The target is a TfoX C-terminal domain-containing protein from Rhodobacterales.

Target sequence: MMSAISSIRNLGPAFEAACAKAGIHTAEQVRAIGADATYAALLRAGTQPHFIGYYVLVMGLQDRPWNDCKGAEKIALRARFDAIKAEAFDQGHSEFERLMNQIGVLQPTKKGQRSR

Starting binder sequence: SNMTPAEKEDYGIELLVKLVESSNPQKLFNSLSDEEKRLVKKAIKNLSQIMDTEEIRRQILGQ

Modelled complex:
Amino acid sequence: MMSAISSIRNLGPAFEAACAKAGIHTAEQVRAIGADATYAALLRAGTQPHFIGYYVLVMGLQDRPWNDCKGAEKIALRARFDAIKAEAFDQGHSEFERLMNQIGVLQPTKKGQRSR
Amino acid sequence: SNMTPAEKEDYGIELLVKLVESSNPQKLFNSLSDEEKRLVKKAIKNLSQIMDTEEIRRQILGQ
Repeated sequence: MMSAISSIRNLGPAFEAACAKAGIHTAEQVRAIGADATYAALLRAGTQPHFIGYYVLVMGLQDRPWNDCKGAEKIALRARFDAIKAEAFDQGHSEFERLMNQIGVLQPTKKGQRSR
Repeated sequence: SNMTPAEKEDYGIELLVKLVESSNPQKLFNSLSDEEKRLVKKAIKNLSQIMDTEEIRRQILGQ
């Protein structure tokens, strides 16, 4: 049986759309590959990394309210999120930056957020 | 003080959790500084990328 991704606790239509971009279409697929592989796939497909997005997925797969994530558990999930971001998001940026440098494009400077 | 972006993100999430768990979320939100309000709003925006916006509203309002 194929179930909608939004049948998983905490998860809504925007998450389903992000999953579809990554080729993930069912709750069964998300459960089979797990939170970390799912989130990595989302990042590779263009999703911007936000910590709350990651750990809400983790909690949903455990059938827990997202706001139960506190204290030492939240700290541990931050570490997992940072590792996923480094591999699935930051590495892609590094490869692109290396390519641009090879063709003479100005090396990107990491700046703090420009937002207010 | 000198909070990193990750520390600001975590703080905003903590404030959002307090709103969800509060018996009077309007009073709590109104007590926040302008910066704290901005951090909560960003946490809500980021949460909306994974959770249904009507569900977020229901959880904050206790409905």

All structures and changes in binding described here are computational predictions, not measurements.

The first step changes isoleucine 50 to glutamate in the binder's third helix and is expected to reduce affinity sharply. Ile50 fills a hydrophobic pocket formed by target Leu11, Phe15, Gly53, Val56 and Leu57, while its backbone hydrogen-bonds to that of target Gly12. Glutamate keeps the backbone bond but packs only against Gly53. Lost packing and the cost of placing a carboxylate in nonpolar surroundings probably both contribute.

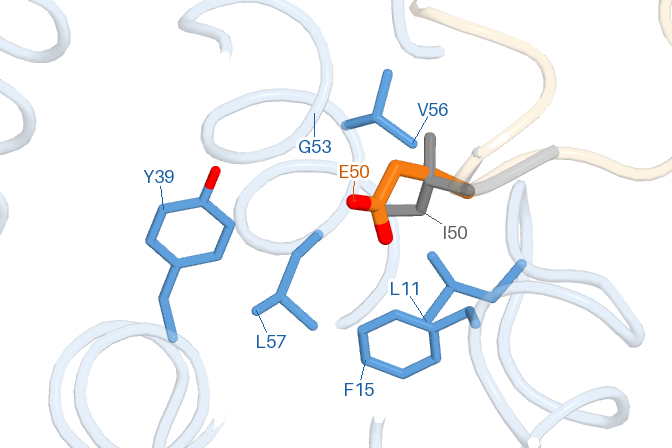
Isoleucine 50 (gray) to glutamate (orange), with target Leu11, Phe15, Tyr39, Gly53, Val56 and Leu57 in blue. Throughout, dashed lines are the polar contacts of just the one model drawn; the text follows the consensus of the predictions, so the two can differ.

Changing isoleucine 50 to leucine also gives a large predicted loss. Leucine retains the backbone bond and most of the pocket contacts, but no longer reaches target Leu57, and binder Asp52 loses its contact with target Pro13. The two side chains are isomers, so the pocket appears sensitive to shape as well as hydrophobicity.

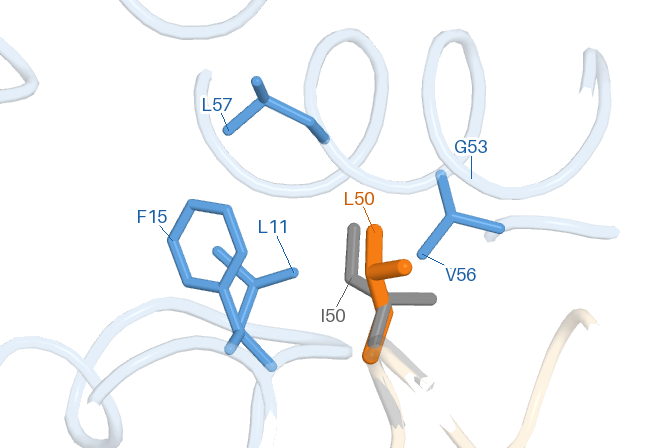
Isoleucine 50 to leucine, with target Leu11, Phe15, Gly53, Val56 and Leu57.

With aspartate 52 to isoleucine, in the loop after the binder's third helix, predicted binding is greatly reduced. Asp52 rests against target Pro13, whereas the variant cannot be placed reliably on the target. That modest contact hardly explains the result. Aspartate often stabilizes turns and helix starts, so it may help shape this part of the binder.

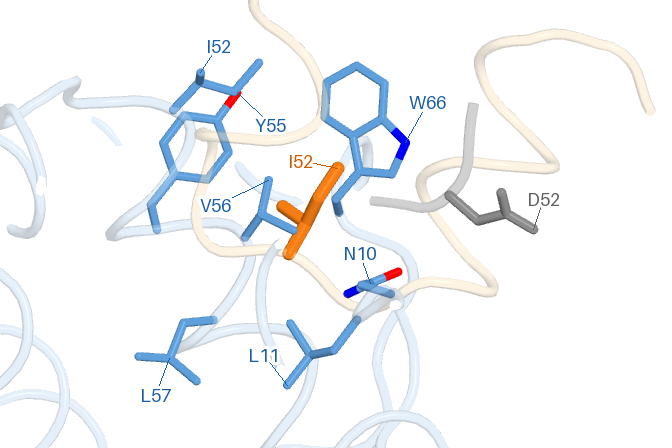
Aspartate 52 to isoleucine, overlaid on the earlier pose, with target Asn10, Leu11, Ile52, Tyr55, Val56, Leu57 and Trp66.

Substitution of leucine 47 to arginine in the third helix is predicted to diminish binding severely. Leu47 sits against target Ile52, Val56 and Trp66, and no dependable arrangement of the complex emerges with arginine. A long, charged side chain is likely a poor match for this nonpolar patch.

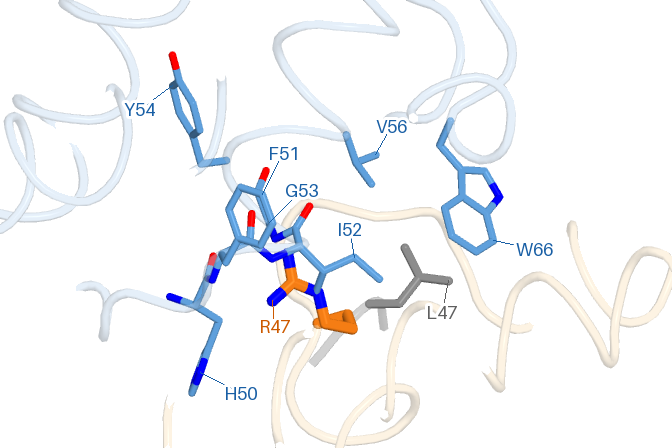
Leucine 47 to arginine, overlaid on the earlier pose, with target residues including Ile52, Val56 and Trp66.

In the binder's first helix, glutamate 9 to alanine produces a large predicted loss. Glu9 forms a salt bridge with target Arg78, hydrogen-bonds to the backbone of target Phe51 and packs against that residue. A methyl group can make neither polar interaction, and the variant's position on the target is uncertain, suggesting that Glu9 helps anchor the helix.

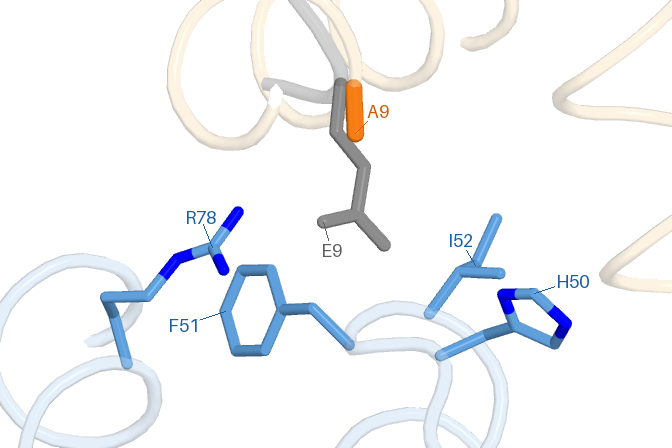
Glutamate 9 to alanine, overlaid on the earlier pose, with target His50, Phe51, Ile52 and Arg78.

Glutamine 26 to arginine, in the second helix, is expected to enhance affinity. Neither side chain makes a persistent contact with the target, and the accompanying change at the interface is that binder Glu9 stops packing against target Phe51. The contacts therefore do not account for the gain, which may be indirect. The Arg26 variant becomes the baseline.

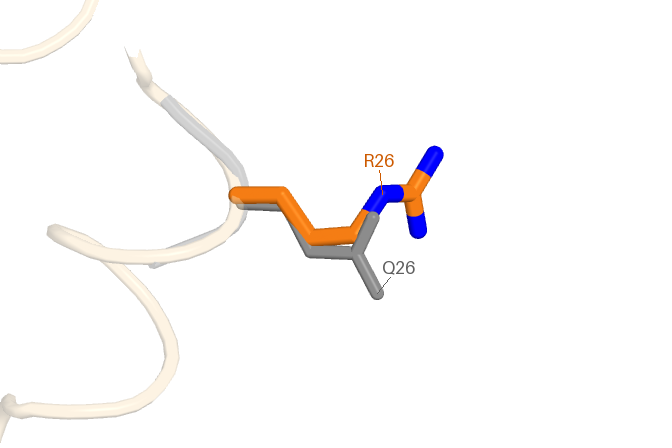
Glutamine 26 to arginine, with no target residue near enough to be drawn.

On this baseline, isoleucine 50 to leucine is tried again, and predicted binding is again much reduced. Here Ile50 packs against target Phe15, Gly53 and Val56. Leucine keeps these contacts and the backbone bond to target Gly12, and adds target Leu11 and Leu57. Touching more of the pocket is evidently not enough, perhaps because leucine's branching fits it awkwardly.

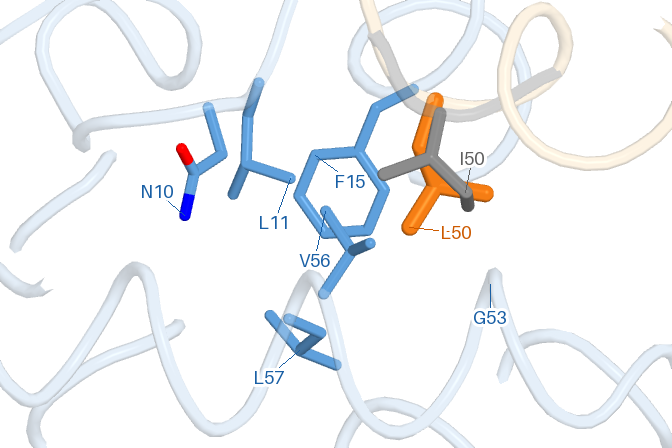
Isoleucine 50 to leucine, with target Asn10, Leu11, Phe15, Gly53, Val56 and Leu57.

A large predicted loss follows from methionine 51 to phenylalanine, in the loop after the third helix. Met51 lies against target Asn10 and Trp66, while the variant has no well-defined placement. Both side chains are hydrophobic, but a rigid ring may not fit a space that accommodates a slender, flexible chain.

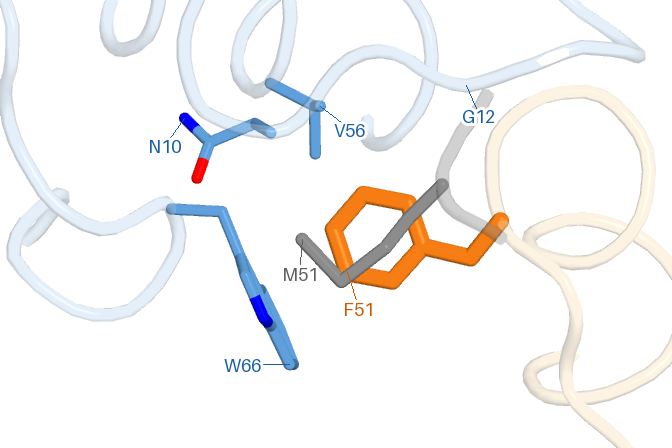
Methionine 51 to phenylalanine, overlaid on the earlier pose, with target Asn10, Gly12, Val56 and Trp66.

Shortening glutamate 14 to aspartate in the first helix is predicted to boost binding. Glu14 only grazes target Lys74, whereas Asp14 forms a salt bridge with it. The charge is the same, so the shorter side chain probably holds its carboxylate in a better position for the lysine. Asp14 joins Arg26 in the baseline.

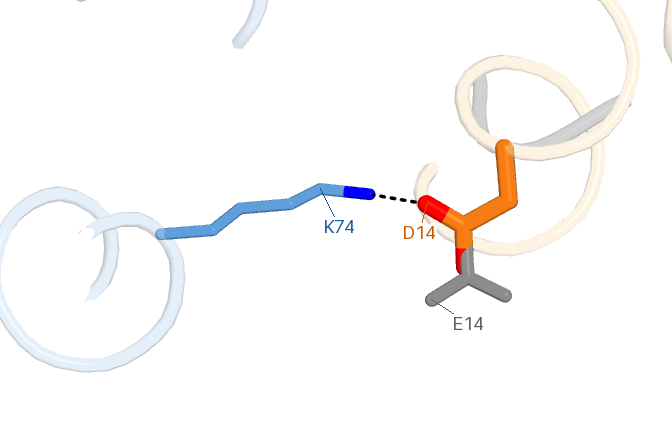
Glutamate 14 to aspartate, with target Lys74.

Predicted binding is essentially unchanged by isoleucine 50 to methionine. Methionine preserves the backbone bond to target Gly12 and the packing against target Phe15, Gly53 and Val56, and also reaches target Leu11. Its unbranched chain may adapt to the pocket in a way that leucine cannot. With no clear advantage to the substitution, the baseline keeps Ile50.

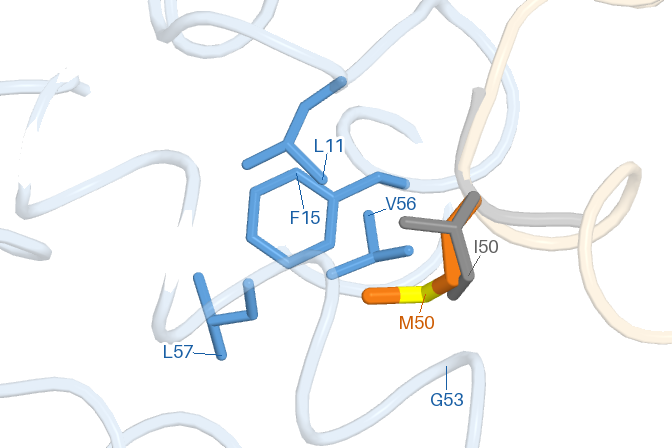
Isoleucine 50 to methionine, with target Leu11, Phe15, Gly53, Val56 and Leu57.

Enlarging isoleucine 13 to phenylalanine in the first helix is expected to reduce affinity substantially. Ile13 packs against target Ile52 and Tyr55, and the ring extends these contacts to target Trp66 and Lys74. Farther along the helix, however, binder Glu21 loses a hydrogen bond it makes to target Asn67 in the baseline. The added bulk may shift the helix enough to outweigh the new packing.

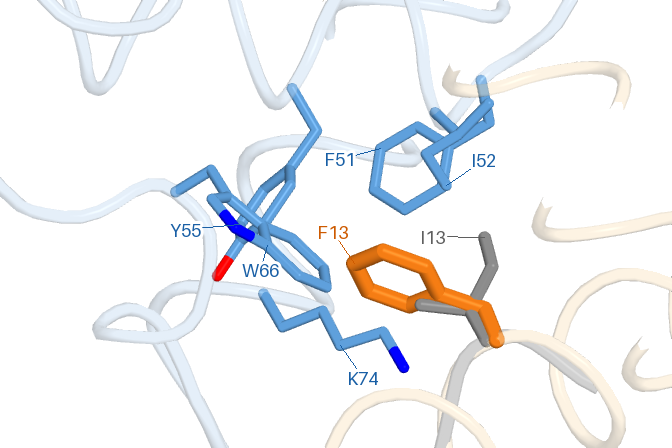
Isoleucine 13 to phenylalanine, with target Phe51, Ile52, Tyr55, Trp66 and Lys74.

Glutamate 9 to leucine lowers predicted binding by a wide margin. In this baseline Glu9 again packs against target Phe51, besides bonding to its backbone and pairing with target Arg78. Leucine gives up all of this and merely brushes target His50. Other contacts go too: binder Ile13 with target Tyr55, binder Asp52 with target Pro13, and binder Gln59 with target Trp66. Taken with the alanine result, this suggests that the position needs its carboxylate and that nonpolar bulk cannot replace it.

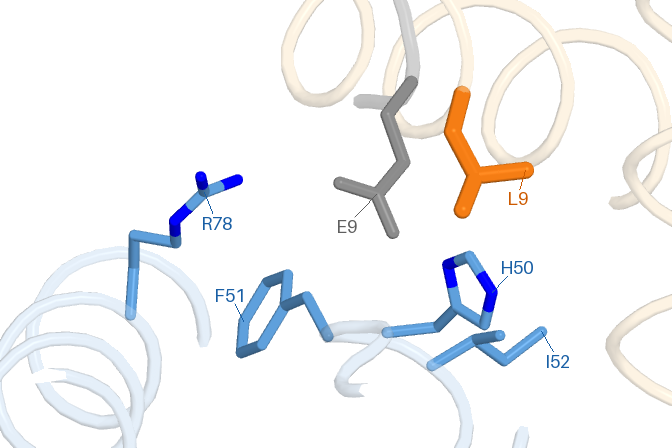
Glutamate 9 to leucine, with target His50, Phe51, Ile52 and Arg78.

Reversing a charge in the first helix, glutamate 21 to arginine, is predicted to diminish binding strongly. Glu21 hydrogen-bonds to target Asn67 and forms a salt bridge with target Lys70. Arginine finds a hydrogen bond to the Asn67 backbone but brings a positive charge close to Lys70, probably turning an attraction into a repulsion.

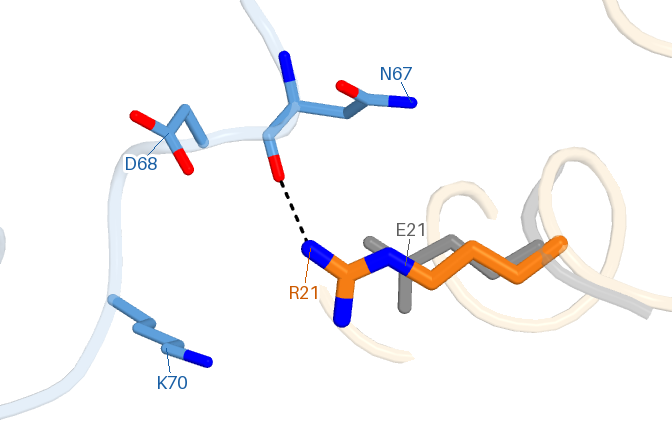
Glutamate 21 to arginine, with target Asn67, Asp68 and Lys70.

The next step combines asparagine 46 to aspartate in the third helix with glutamine 59 to arginine in the fourth, and predicted binding is improved. Asp46 packs against target His50, as Asn46 does. Arg59 gives up the glutamine's hydrogen bond to target Trp66 and finds no lasting partner. Binder Met51 and Asp52 also lose their contacts with target Asn10 and Pro13, respectively. A carboxylate beside a histidine could be favorable, but the contacts do not explain the gain, and neither substitution can be credited alone. Both enter the baseline.

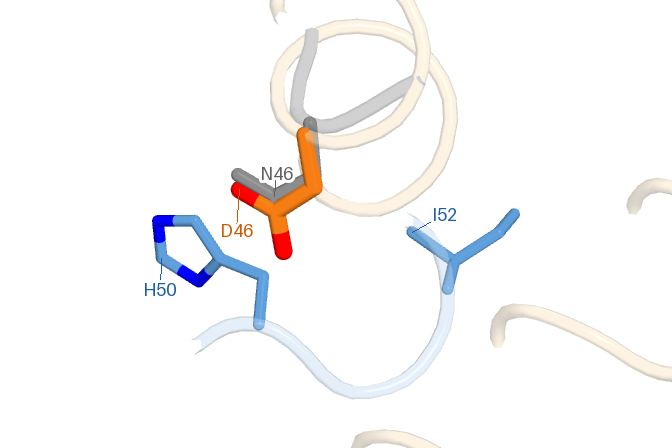
Asparagine 46 to aspartate, with target His50 and Ile52.

Pairing aspartate 46 to serine with methionine 51 to isoleucine gives a large predicted loss. Ser46 keeps the packing against target His50 and adds a hydrogen bond to it. Ile51 touches target Asn10 as well as Trp66, where Met51 now touches only Trp66. The added contacts offer no explanation. The removed charge or the new branching could be responsible, and this step cannot separate them.

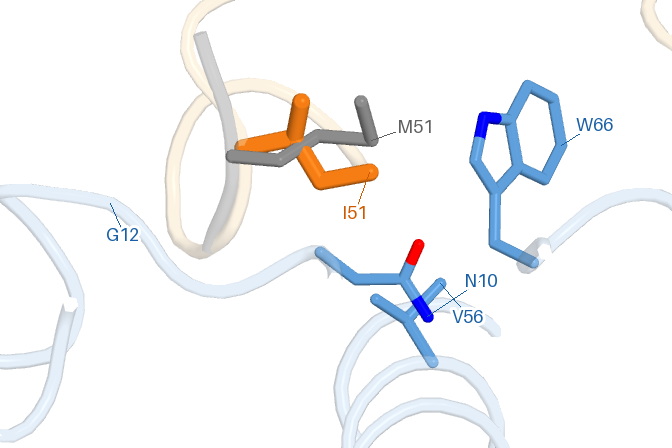
Methionine 51 to isoleucine, with target Asn10, Gly12, Val56 and Trp66.

Alanine 6 to glutamine, early in the first helix, leaves predicted binding about the same. Ala6 hydrogen-bonds to target Arg78 through its backbone, while Gln6 packs against that arginine instead. The exchange appears roughly even, and Ala6 is retained.

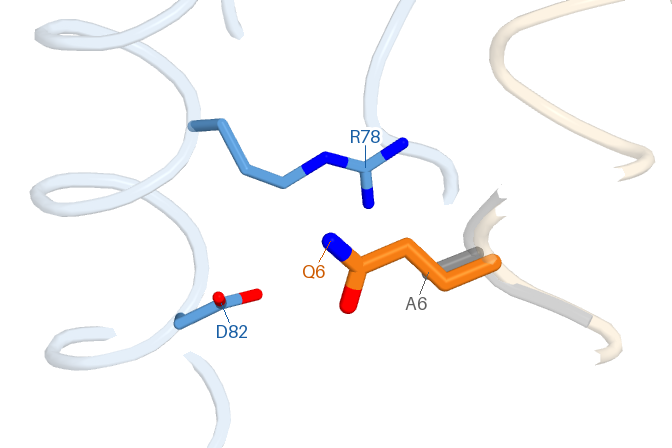
Alanine 6 to glutamine, with target Arg78 and Asp82.

Affinity is expected to fall with glutamate 21 to phenylalanine. The ring packs against target Asn67 but supplies neither the hydrogen bond to it nor the salt bridge with target Lys70. The predicted loss is milder than that seen with arginine on the previous baseline, consistent with removing an attraction without adding a repulsion.

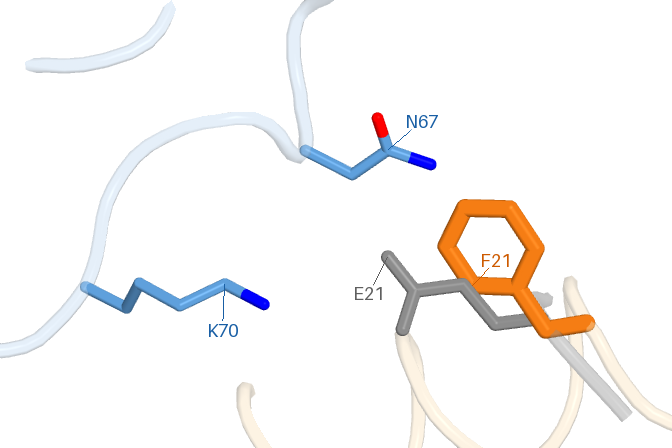
Glutamate 21 to phenylalanine, with target Asn67 and Lys70.

When methionine 51 to isoleucine is made alone, predicted binding is reduced. Isoleucine keeps the contact with target Trp66 and adds target Asn10 and Val56, yet, like phenylalanine, it may be too inflexible for this site. The loss is smaller than that of the paired substitution, which suggests that Ser46 contributes to the larger one. The baseline keeps Met51.

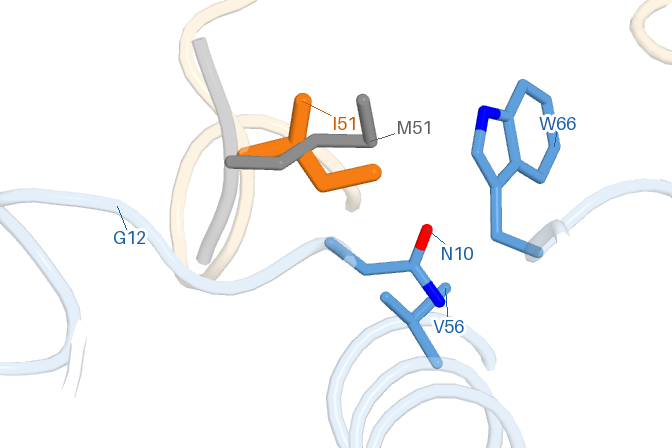
Methionine 51 to isoleucine alone, with target Asn10, Gly12, Val56 and Trp66.

The best design overall carries glutamate 14 to aspartate, glutamine 26 to arginine, asparagine 46 to aspartate and glutamine 59 to arginine. Its predicted binding is greatly improved over the starting design, and its interface is modelled with confidence.

Final binder sequence: SNMTPAEKEDYGIDLLVKLVESSNPRKLFNSLSDEEKRLVKKAIKDLSQIMDTEEIRRRILGQ

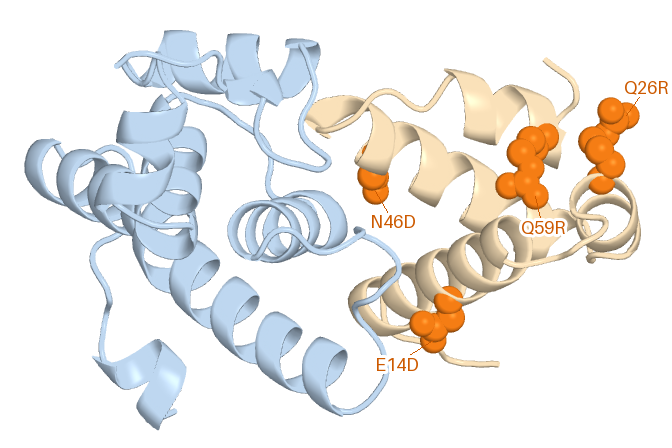
The final complex, with the target in pale blue, the binder in pale orange and the side chains that differ from the start as orange spheres.

Against this target, the predictions favor a closely fitted hydrophobic core. Binder position 50 suits isoleucine, or about equally methionine, in the pocket of target Leu11, Phe15, Gly53, Val56 and Leu57, with its backbone bonded to target Gly12. Binder Leu47 and Ile13 cover target Ile52, and position 51 does best with methionine against target Trp66. That tryptophan also contacts binder Leu16, Val17, Val20, Leu47 and Ile56, of which only Leu47 is varied here.

The predictions also favor acidic side chains along the first helix, facing the target's basic residues: binder Glu9 and Asp10 with target Arg78, binder Asp14 with target Lys74, and binder Glu21 with target Lys70. Binder Asp52 is worth preserving, as are Arg26 and the pair of Asp46 and Arg59, although the contacts do not explain their value.

The changes they disfavor are glutamate or leucine at binder position 50, arginine at 47, aromatic rings at 13 or 51, isoleucine at 51 or 52, and removal of the carboxylate at 9 or 21. Additional contacts repeatedly accompany predicted losses, so side-chain shape and charge pairing appear to be better guides than how much of the target a residue touches.